A surface that mixes acids, bases and hydrophobic side chains is difficult to recognize, because a partner must cover the oily parts while compensating any charges it screens from water. Such a site, on the nucleotidyltransferase domain-containing protein of Candidatus Desantisbacteria, was the target of a helical 68-residue minibinder. All structures and binding outcomes here were computed, not measured.

Target sequence: MKLFEEWQDRNEQGAKILKRCKAVLCDIVPNAELILYGSSARGKIDHESDIDILVLVNTLVDWNLTDTIRNAIYDISLEENVVISTIIREKSLWMSPDYCLLPLYQNINREGVMVK

Starting binder, the initial running best: DIRDRFFRYLDQLDRDPELREFKRRFREYEDRFSDRQYLRFYTKLREYDRGEGDYRELLEDFERYFRQ

A model of the two together, with the target as the first chain:
């Protein structure tokens, strides 16, 4: 994974948005991890690009938690005028052998940016 | 504009007859949905396309919006 500080230096507004997302997520689920992936992680965030994030949590992921997280992120998306797409996974499942073979896992492991 | 992004993405997935029918219905009612609703539509559609969502649940979710 890439260093957040290096990515942030080239993406100051994007970093502000992601830090806002991280703060809201940690209010919902303590110790939530937020990983930027996709085209934004490879380059610059602009208003025409989706911001793709993976949320890893150490608790059960059910409909209520997913809905709560997505609605909080939708609020940020609307306020910042940027589309933020969210995948929410239980960390133990994400780290399991079944997920390690998926192209998305390999891409995030290679190019992802852990938001601090 | 999230509405435009949703329709462009849905156009890319027009190989599926049921999604093609929903595209027609969405366009017929496109002014009835809020930006938050379009954001939800778009993110759910992307989740399905990435293999992270269930196709039947996607279609049921879309149908619920038309009942409103």
């Amino acid at each position: 994974m890439k260093l957040f500080e290096e990515w942030q230096d080239r993406n100051e507004q994007g970093a502000k948005i992601l830090k806002r997302c991280k703060a809201v997520l940690c209010d919902i689920v303590p110790n939530a991890e937020l990983i930027l992936y996709g085209s934004s992680a490879r380059g610059k965030i602009d208003h025409e690009s989706d911001i793709d994030i993976l949320v890893l949590v150490n608790t059960l992921v059910d409909w209520n938690l997913t809905d709560t997280i997505r609605n909080a992120i939708y609020d940020i998306s609307l306020e910042e005028n940027v589309v933020i797409s969210t995948i929410i996974r239980e960390k133990s499942l994400w780290m399991s052998p079944d997920y390690c073979l998926l192209p998305l896992y390999q891409n995030i492991n290679r190019e992802g940016v852990m938001v601090k | 504009d999230i509405r435009d992004r949703f329709f462009r993405y849905l156009d890319q997935l027009d190989r599926d007859p049921e999604l093609r029918e929903f595209k027609r219905r969405f366009r017929e009612y496109e002014d009835r949905f809020s930006d938050r609703q379009y954001l939800r539509f778009y993110t759910k559609l992307r989740e399905y396309d990435r293999g992270e969502g269930d196709y039947r649940e996607l279609l049921e979710d879309f149908e619920r919006y038309f009942r409103q």

## Variant 1: R5M/Y42V

Binder Arg5 contacted target Glu48, Asp50 and Val83, while binder Tyr42 hydrogen-bonded to that same aspartate and lay against Val83. With R5M/Y42V, the predicted interaction lost strength against the running best. No reliable pose emerged; removing both partners of target Asp50 may have contributed.

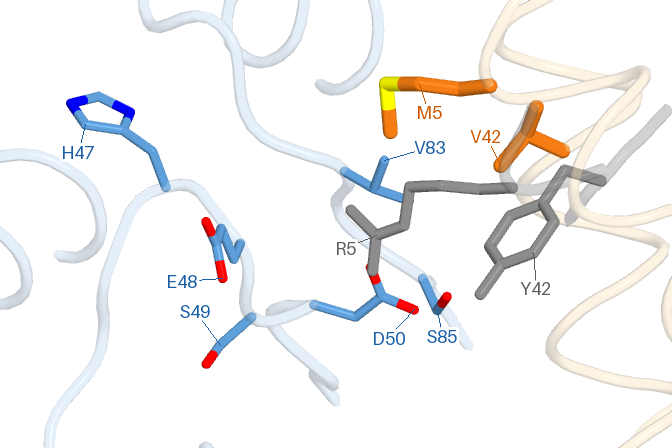
R5M/Y42V near target Glu48, Asp50 and Val83, with old side chains gray, new ones orange and target residues blue. These views use one predicted model apiece and draw its polar contacts as dashes; the text goes by what most predictions agree on, which may be fewer bonds.

## Variant 2: R5H/D35Y

R5H/D35Y replaced Arg5 again, along with binder Asp35, which grazed target Leu78. Had the pair been adopted, the target would, by prediction, have been held more weakly. The binder could not be placed with confidence, leaving the cause open.

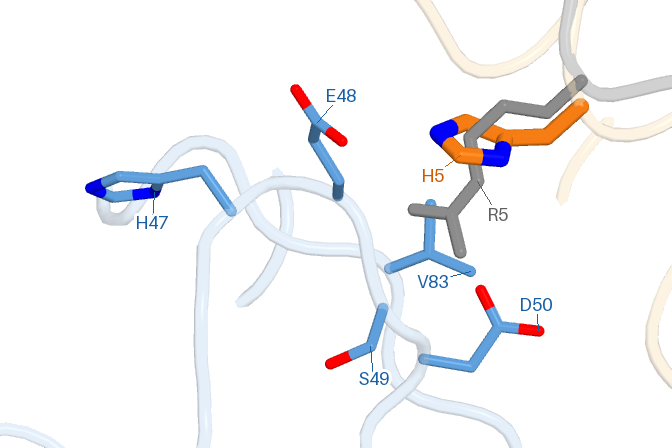
R5H near target Glu48, Asp50 and Val83.

## Variant 3: T43D/R46K

In the binder's third helix, Thr43 hydrogen-bonded to target Tyr74, and Arg46 paired with target Asp50 and Asp52. Put simply, T43D/R46K made the modelled binder stick far more tightly, and it became the running best.

Asp43 kept the hydrogen bond, gained a salt bridge to target Arg70 and bonded to the backbone of target Thr86. Lys46 retained both acidic partners. A carboxylate plausibly suited this cluster of hydrogen-bond donors, although neither mutation was tested alone.

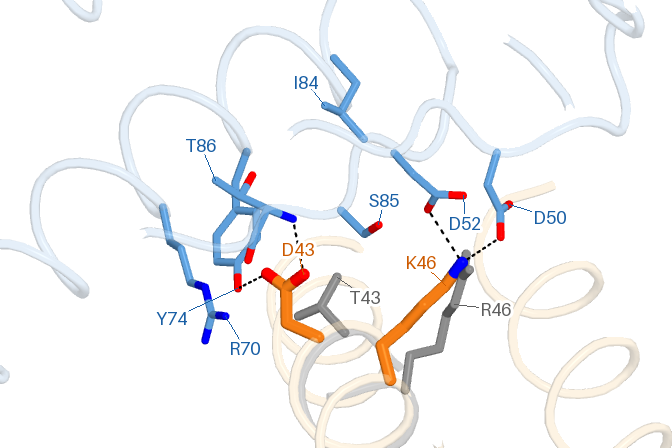
T43D/R46K among target Asp50, Asp52, Arg70, Tyr74 and Thr86.

## Variant 4: R36M/D43G

R36M/D43G removed that carboxylate and binder Arg36, which bonded to target Asn71 and Asp75 and leaned on target Tyr74 and Leu78. The variant was predicted to bind far less strongly. It gave no trustworthy pose, but neither methionine nor glycine could have supplied the former salt bridges.

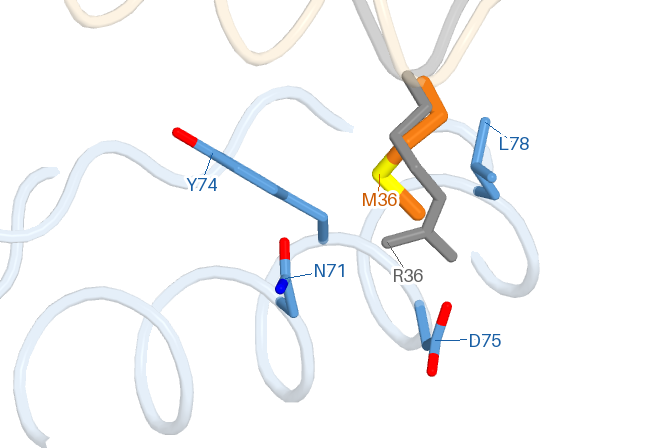
R36M beside target Asn71, Tyr74, Asp75 and Leu78.

## Variant 5: L39F/R50V

Binder Leu39 nestled among target Tyr74, Ser77, Leu78 and Val83; binder Arg50 touched target Ile87, near the target's like-charged Arg70 and Arg89. With L39F/R50V, the computed interaction lost much of its strength. The binder shifted, with Phe39 meeting target Ile73, Tyr74 and Ile84, and Val50 meeting target Leu104. The ring may have fitted leucine's niche poorly.

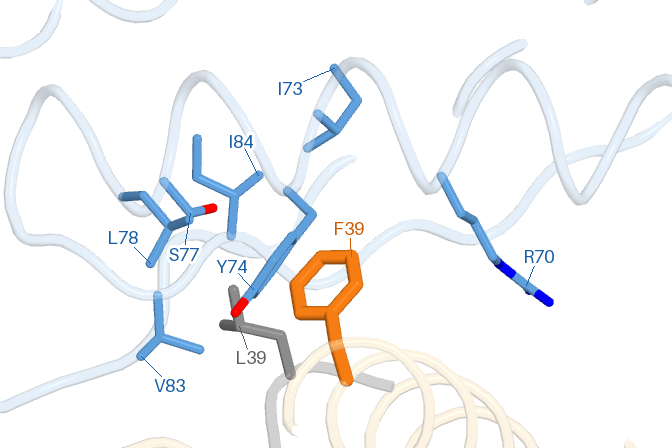
L39F among target Ile73, Tyr74, Leu78 and Ile84.

## Variant 6: L39D/R50F

L39D/R50F put an acid in the same niche and a ring in place of the arginine by target Ile87. Adopting it was expected to weaken the hold greatly. No dependable pose resulted, though burying a charge among nonpolar groups was a likely cost.

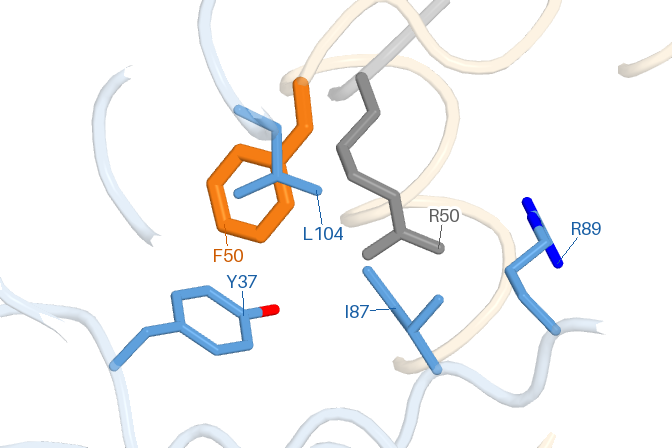
R50F near target Tyr37, Ile87, Arg89 and Leu104.

## Variant 7: D4A/R40Y

Binder Asp4 had no lasting contact, whereas Arg40 paired with target Asp67 and rested on target Tyr74. D4A/R40Y left the modelled binder sticking about as before, and was not kept. Tyr40 preserved the packing without the salt bridge, suggesting that this bridge was dispensable.

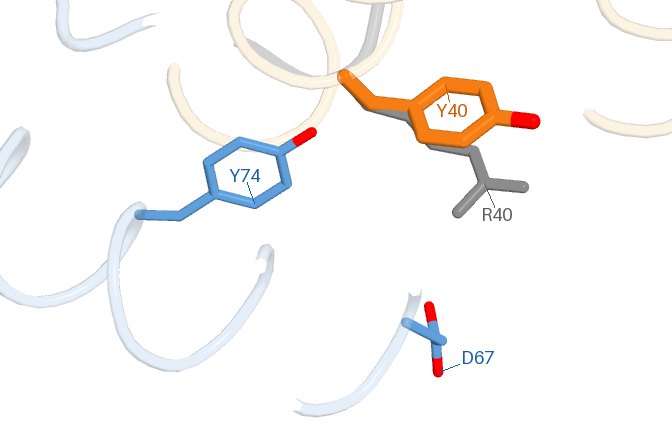
R40Y beside target Asp67 and Tyr74.

## Variant 8: D43S/K46R

D43S/K46R altered the binder's links to target Arg70, Tyr74 and Thr86, and to target Asp50 and Asp52. The variant was predicted to bind far less strongly. Its placement was uncertain, but since Arg46 had earlier reached both acids, suspicion fell on the missing carboxylate.

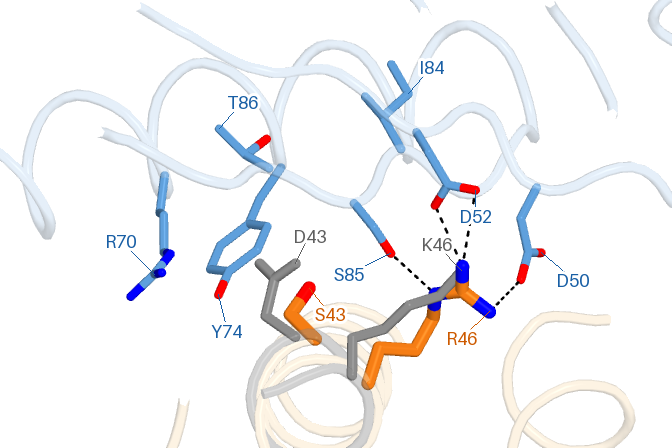
D43S/K46R among target Asp50, Asp52, Arg70 and Tyr74.

## Variant 9: L39A/R50W

L39A/R50W trimmed the leucine beside target Leu78 and Val83 and replaced the arginine on target Ile87. The predicted interaction weakened against the running best. In a shifted pose, Ala39 retained only target Tyr74, while Trp50 covered target Ile87 and Leu104. The new packing apparently did not repay what was lost.

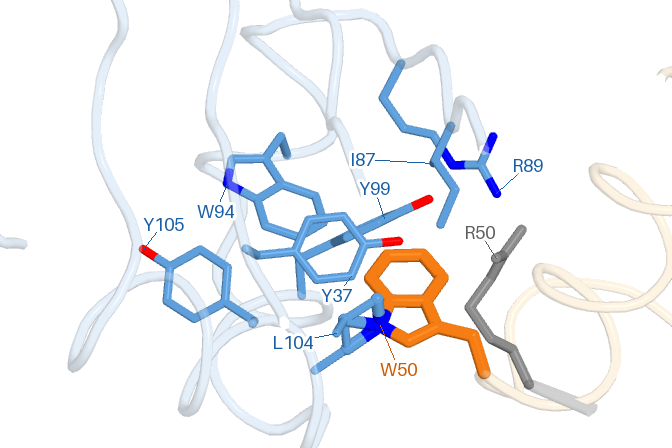
R50W near target Tyr37, Ile87 and Leu104.

## Variant 10: L39Y/K46I

L39Y/K46I exchanged the same nestled leucine and the lysine bridging target Asp50 and Asp52. With this pair, the modelled target was held far more weakly. The binder moved, Tyr39 bonded to the backbone of target Ile84, and Ile46 made no salt bridges. Both added bulk and lost charge could have mattered.

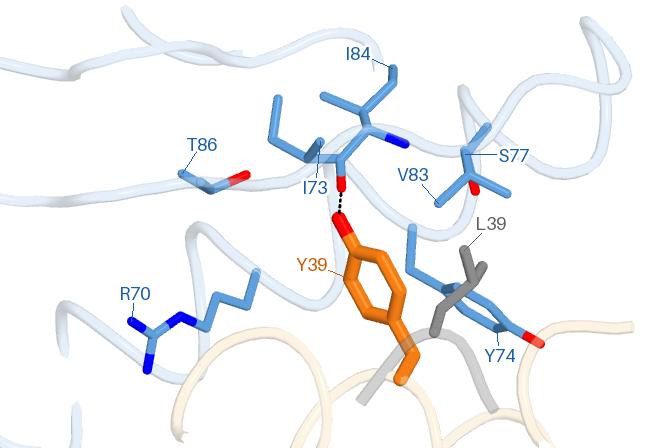
L39Y among target Arg70, Tyr74 and Ile84.

## Variant 11: D1S/E52L

Binder Asp1 made no steady contact, and Glu52, in a binder loop, paired with target Arg89. D1S/E52L made the binder stick more tightly in the prediction, and was carried forward.

Leu52 settled against target Ile87, Tyr99 and Leu104, while binder Glu47 took over the salt bridge. The gain probably came from covering hydrophobic surface without leaving target Arg89 unpaired, though a role for Ser1 was not excluded.

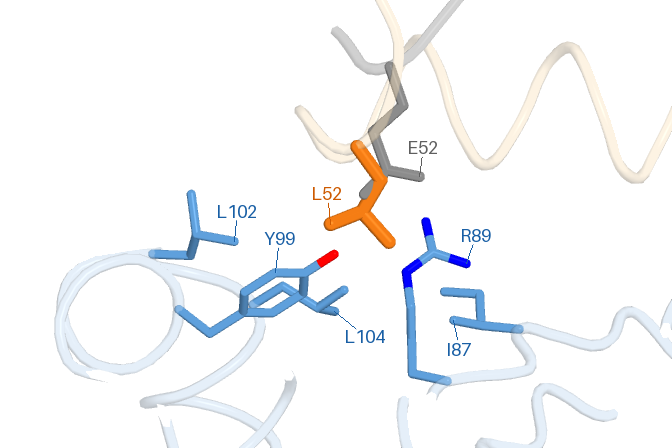
E52L near target Ile87, Arg89, Tyr99 and Leu104.

## Variant 12: L39A/L52E

L39A/L52E replaced the binder leucines on the target's Tyr74 and Ile87 patches. The variant was expected to bind far less strongly. Ala39 touched only target Tyr74; Glu52 regained target Arg89 but left target Ile87 and Tyr99. The restored salt bridge seemed poor compensation for thinner packing at both patches.

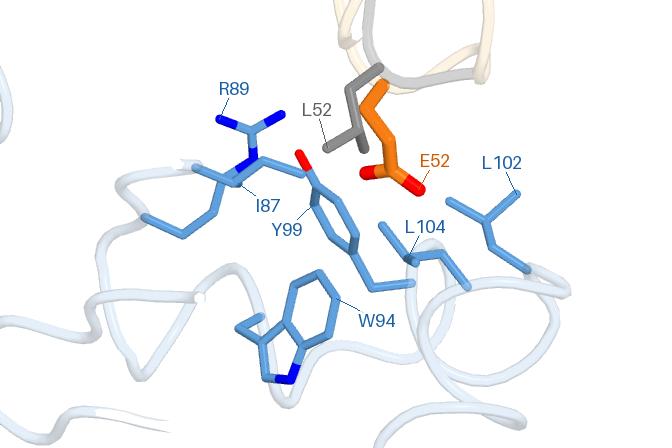
L52E near target Ile87, Arg89, Tyr99 and Leu104.

## Variant 13: R36N/E47Q

Binder Arg36 paired with target Asp75, and binder Glu47 with target Arg70 and Arg89. Under R36N/E47Q, the computed interaction weakened sharply. Both neutral amides merely brushed the target, suggesting that one or both of the charged side chains had been important.

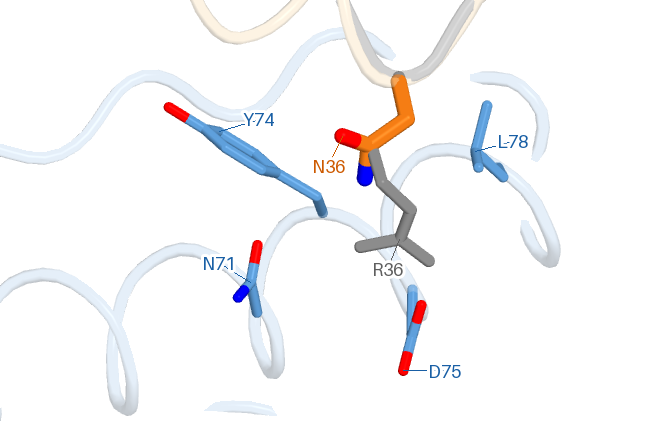
R36N beside target Asn71, Tyr74 and Asp75.

## Variant 14: R8L/D35A

Binder Arg8 and Asp35 only skimmed target Glu48 and Leu78, respectively. With R8L/D35A, the target was predicted to be held about equally tightly, and the running best stood. Leu8 found no steady partner and Ala35 remained marginal, as might be expected at an interface rim.

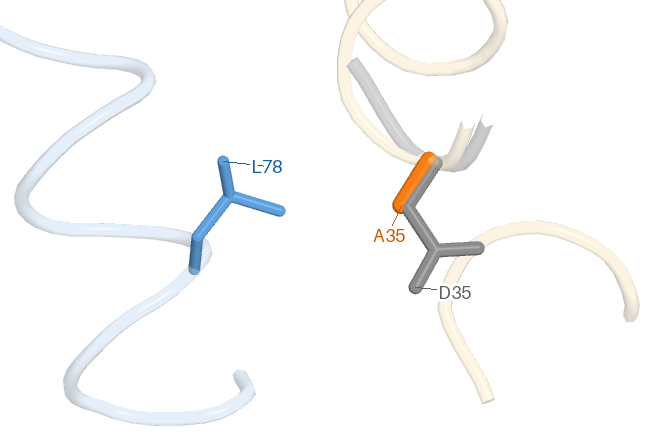
D35A beside target Leu78.

## Variant 15: R5S/R50H

By now binder Arg5 bonded to the target backbone at His47 and Asn81 and touched target Val83; binder Arg50 engaged target Tyr37, Asp52 and Leu104. R5S/R50H made the modelled binder stick more tightly, and it became the running best.

Ser5 kept target Val83, His50 kept target Leu104, and the backbone of binder Leu52 bonded to target Arg89. With several polar links lost, the contacts did not clearly explain the gain.

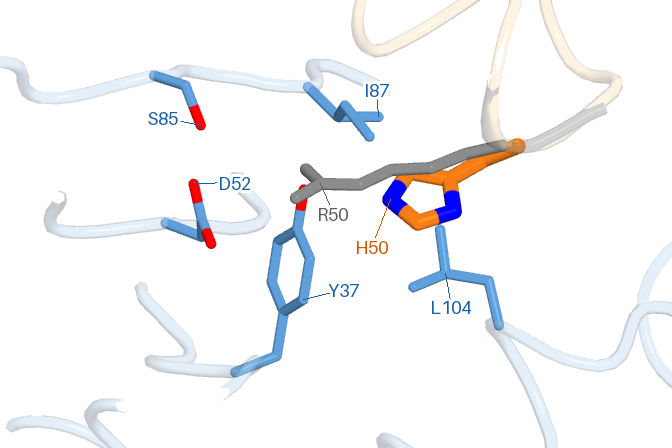
R50H near target Tyr37, Asp52 and Leu104.

## Variant 16: L45I/R56E

L45I/R56E changed residues in the binder's third and fourth helices, neither in sustained contact with the target. The variant was predicted to bind more strongly and was retained. The new residues also lacked steady partners, so contacts offered no explanation.

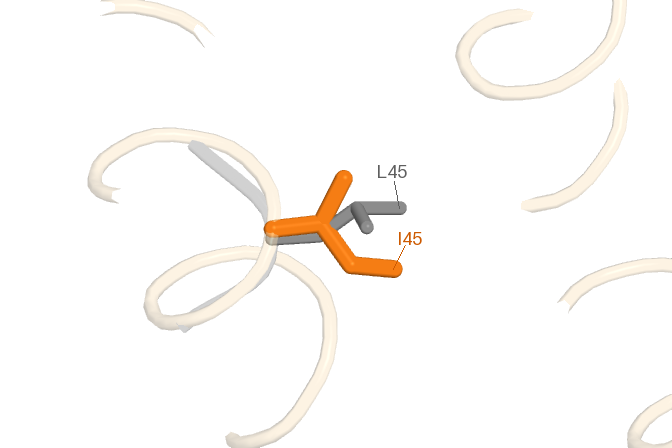
L45I, with no target residue near enough to draw.

## Variant 17: F26S/Q37D

Binder Phe26 and Gln37, in the second and third helices, likewise had no regular target partners. With F26S/Q37D, the predicted interaction roughly kept its strength, and the pair was not adopted. Neither new residue engaged the target, and binder Arg36 left target Leu78 at little apparent cost.

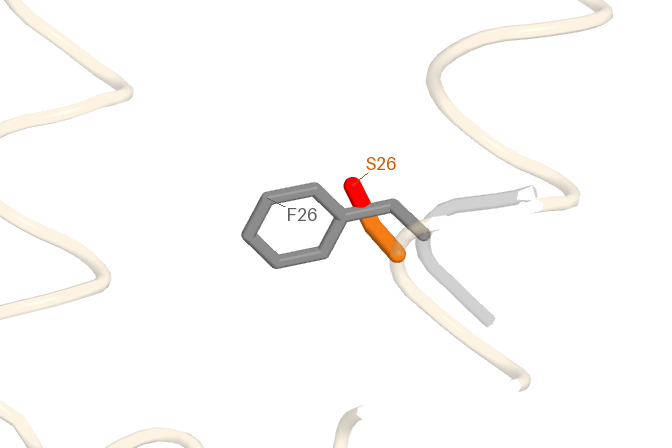
F26S, with no target residue within drawing range.

## What the predictions favored

The best design was variant 16, which carried D1S/R5S/T43D/L45I/R46K/R50H/E52L/R56E. Its interface was modelled with confidence, and its predicted binding far exceeded that of the start.

Final sequence: SIRDSFFRYLDQLDRDPELREFKRRFREYEDRFSDRQYLRFYDKIKEYDHGLGDYEELLEDFERYFRQ

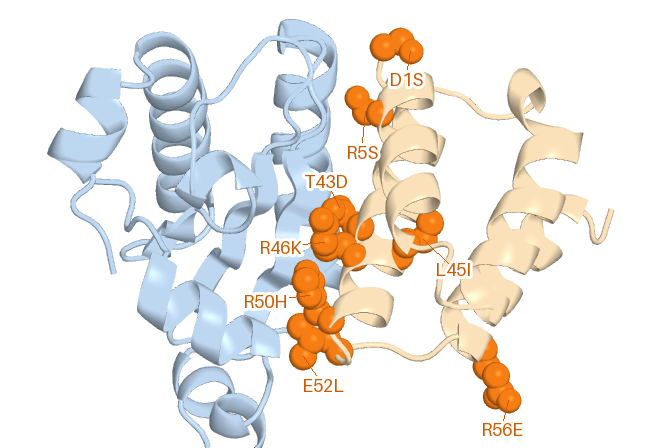
The final complex, with the target pale blue, the binder pale orange and side chains that differ from the start as orange spheres.

The predictions favored a third helix whose charges complemented the target's: Arg36 for target Asp75, Asp43 for target Arg70 and nearby hydrogen-bond donors, Lys46 for target Asp52, and Glu47 for target Arg70 and Arg89. Binder Tyr42 added a hydrogen bond to target Asp50. Leucine suited binder positions 39 and 52, covering the target's patches around Tyr74 and Ile87. Binder positions 5 and 50 did better as serine and histidine together than as arginines, while 4, 8, 35 and 40 tolerated some change.

Because mutations came in pairs, individual preferences remained inferences. Within that limit, the predictions argued against neutralizing binder positions 36, 43, 46 or 47, returning position 52 to glutamate, or replacing Leu39 with a small, charged or aromatic side chain.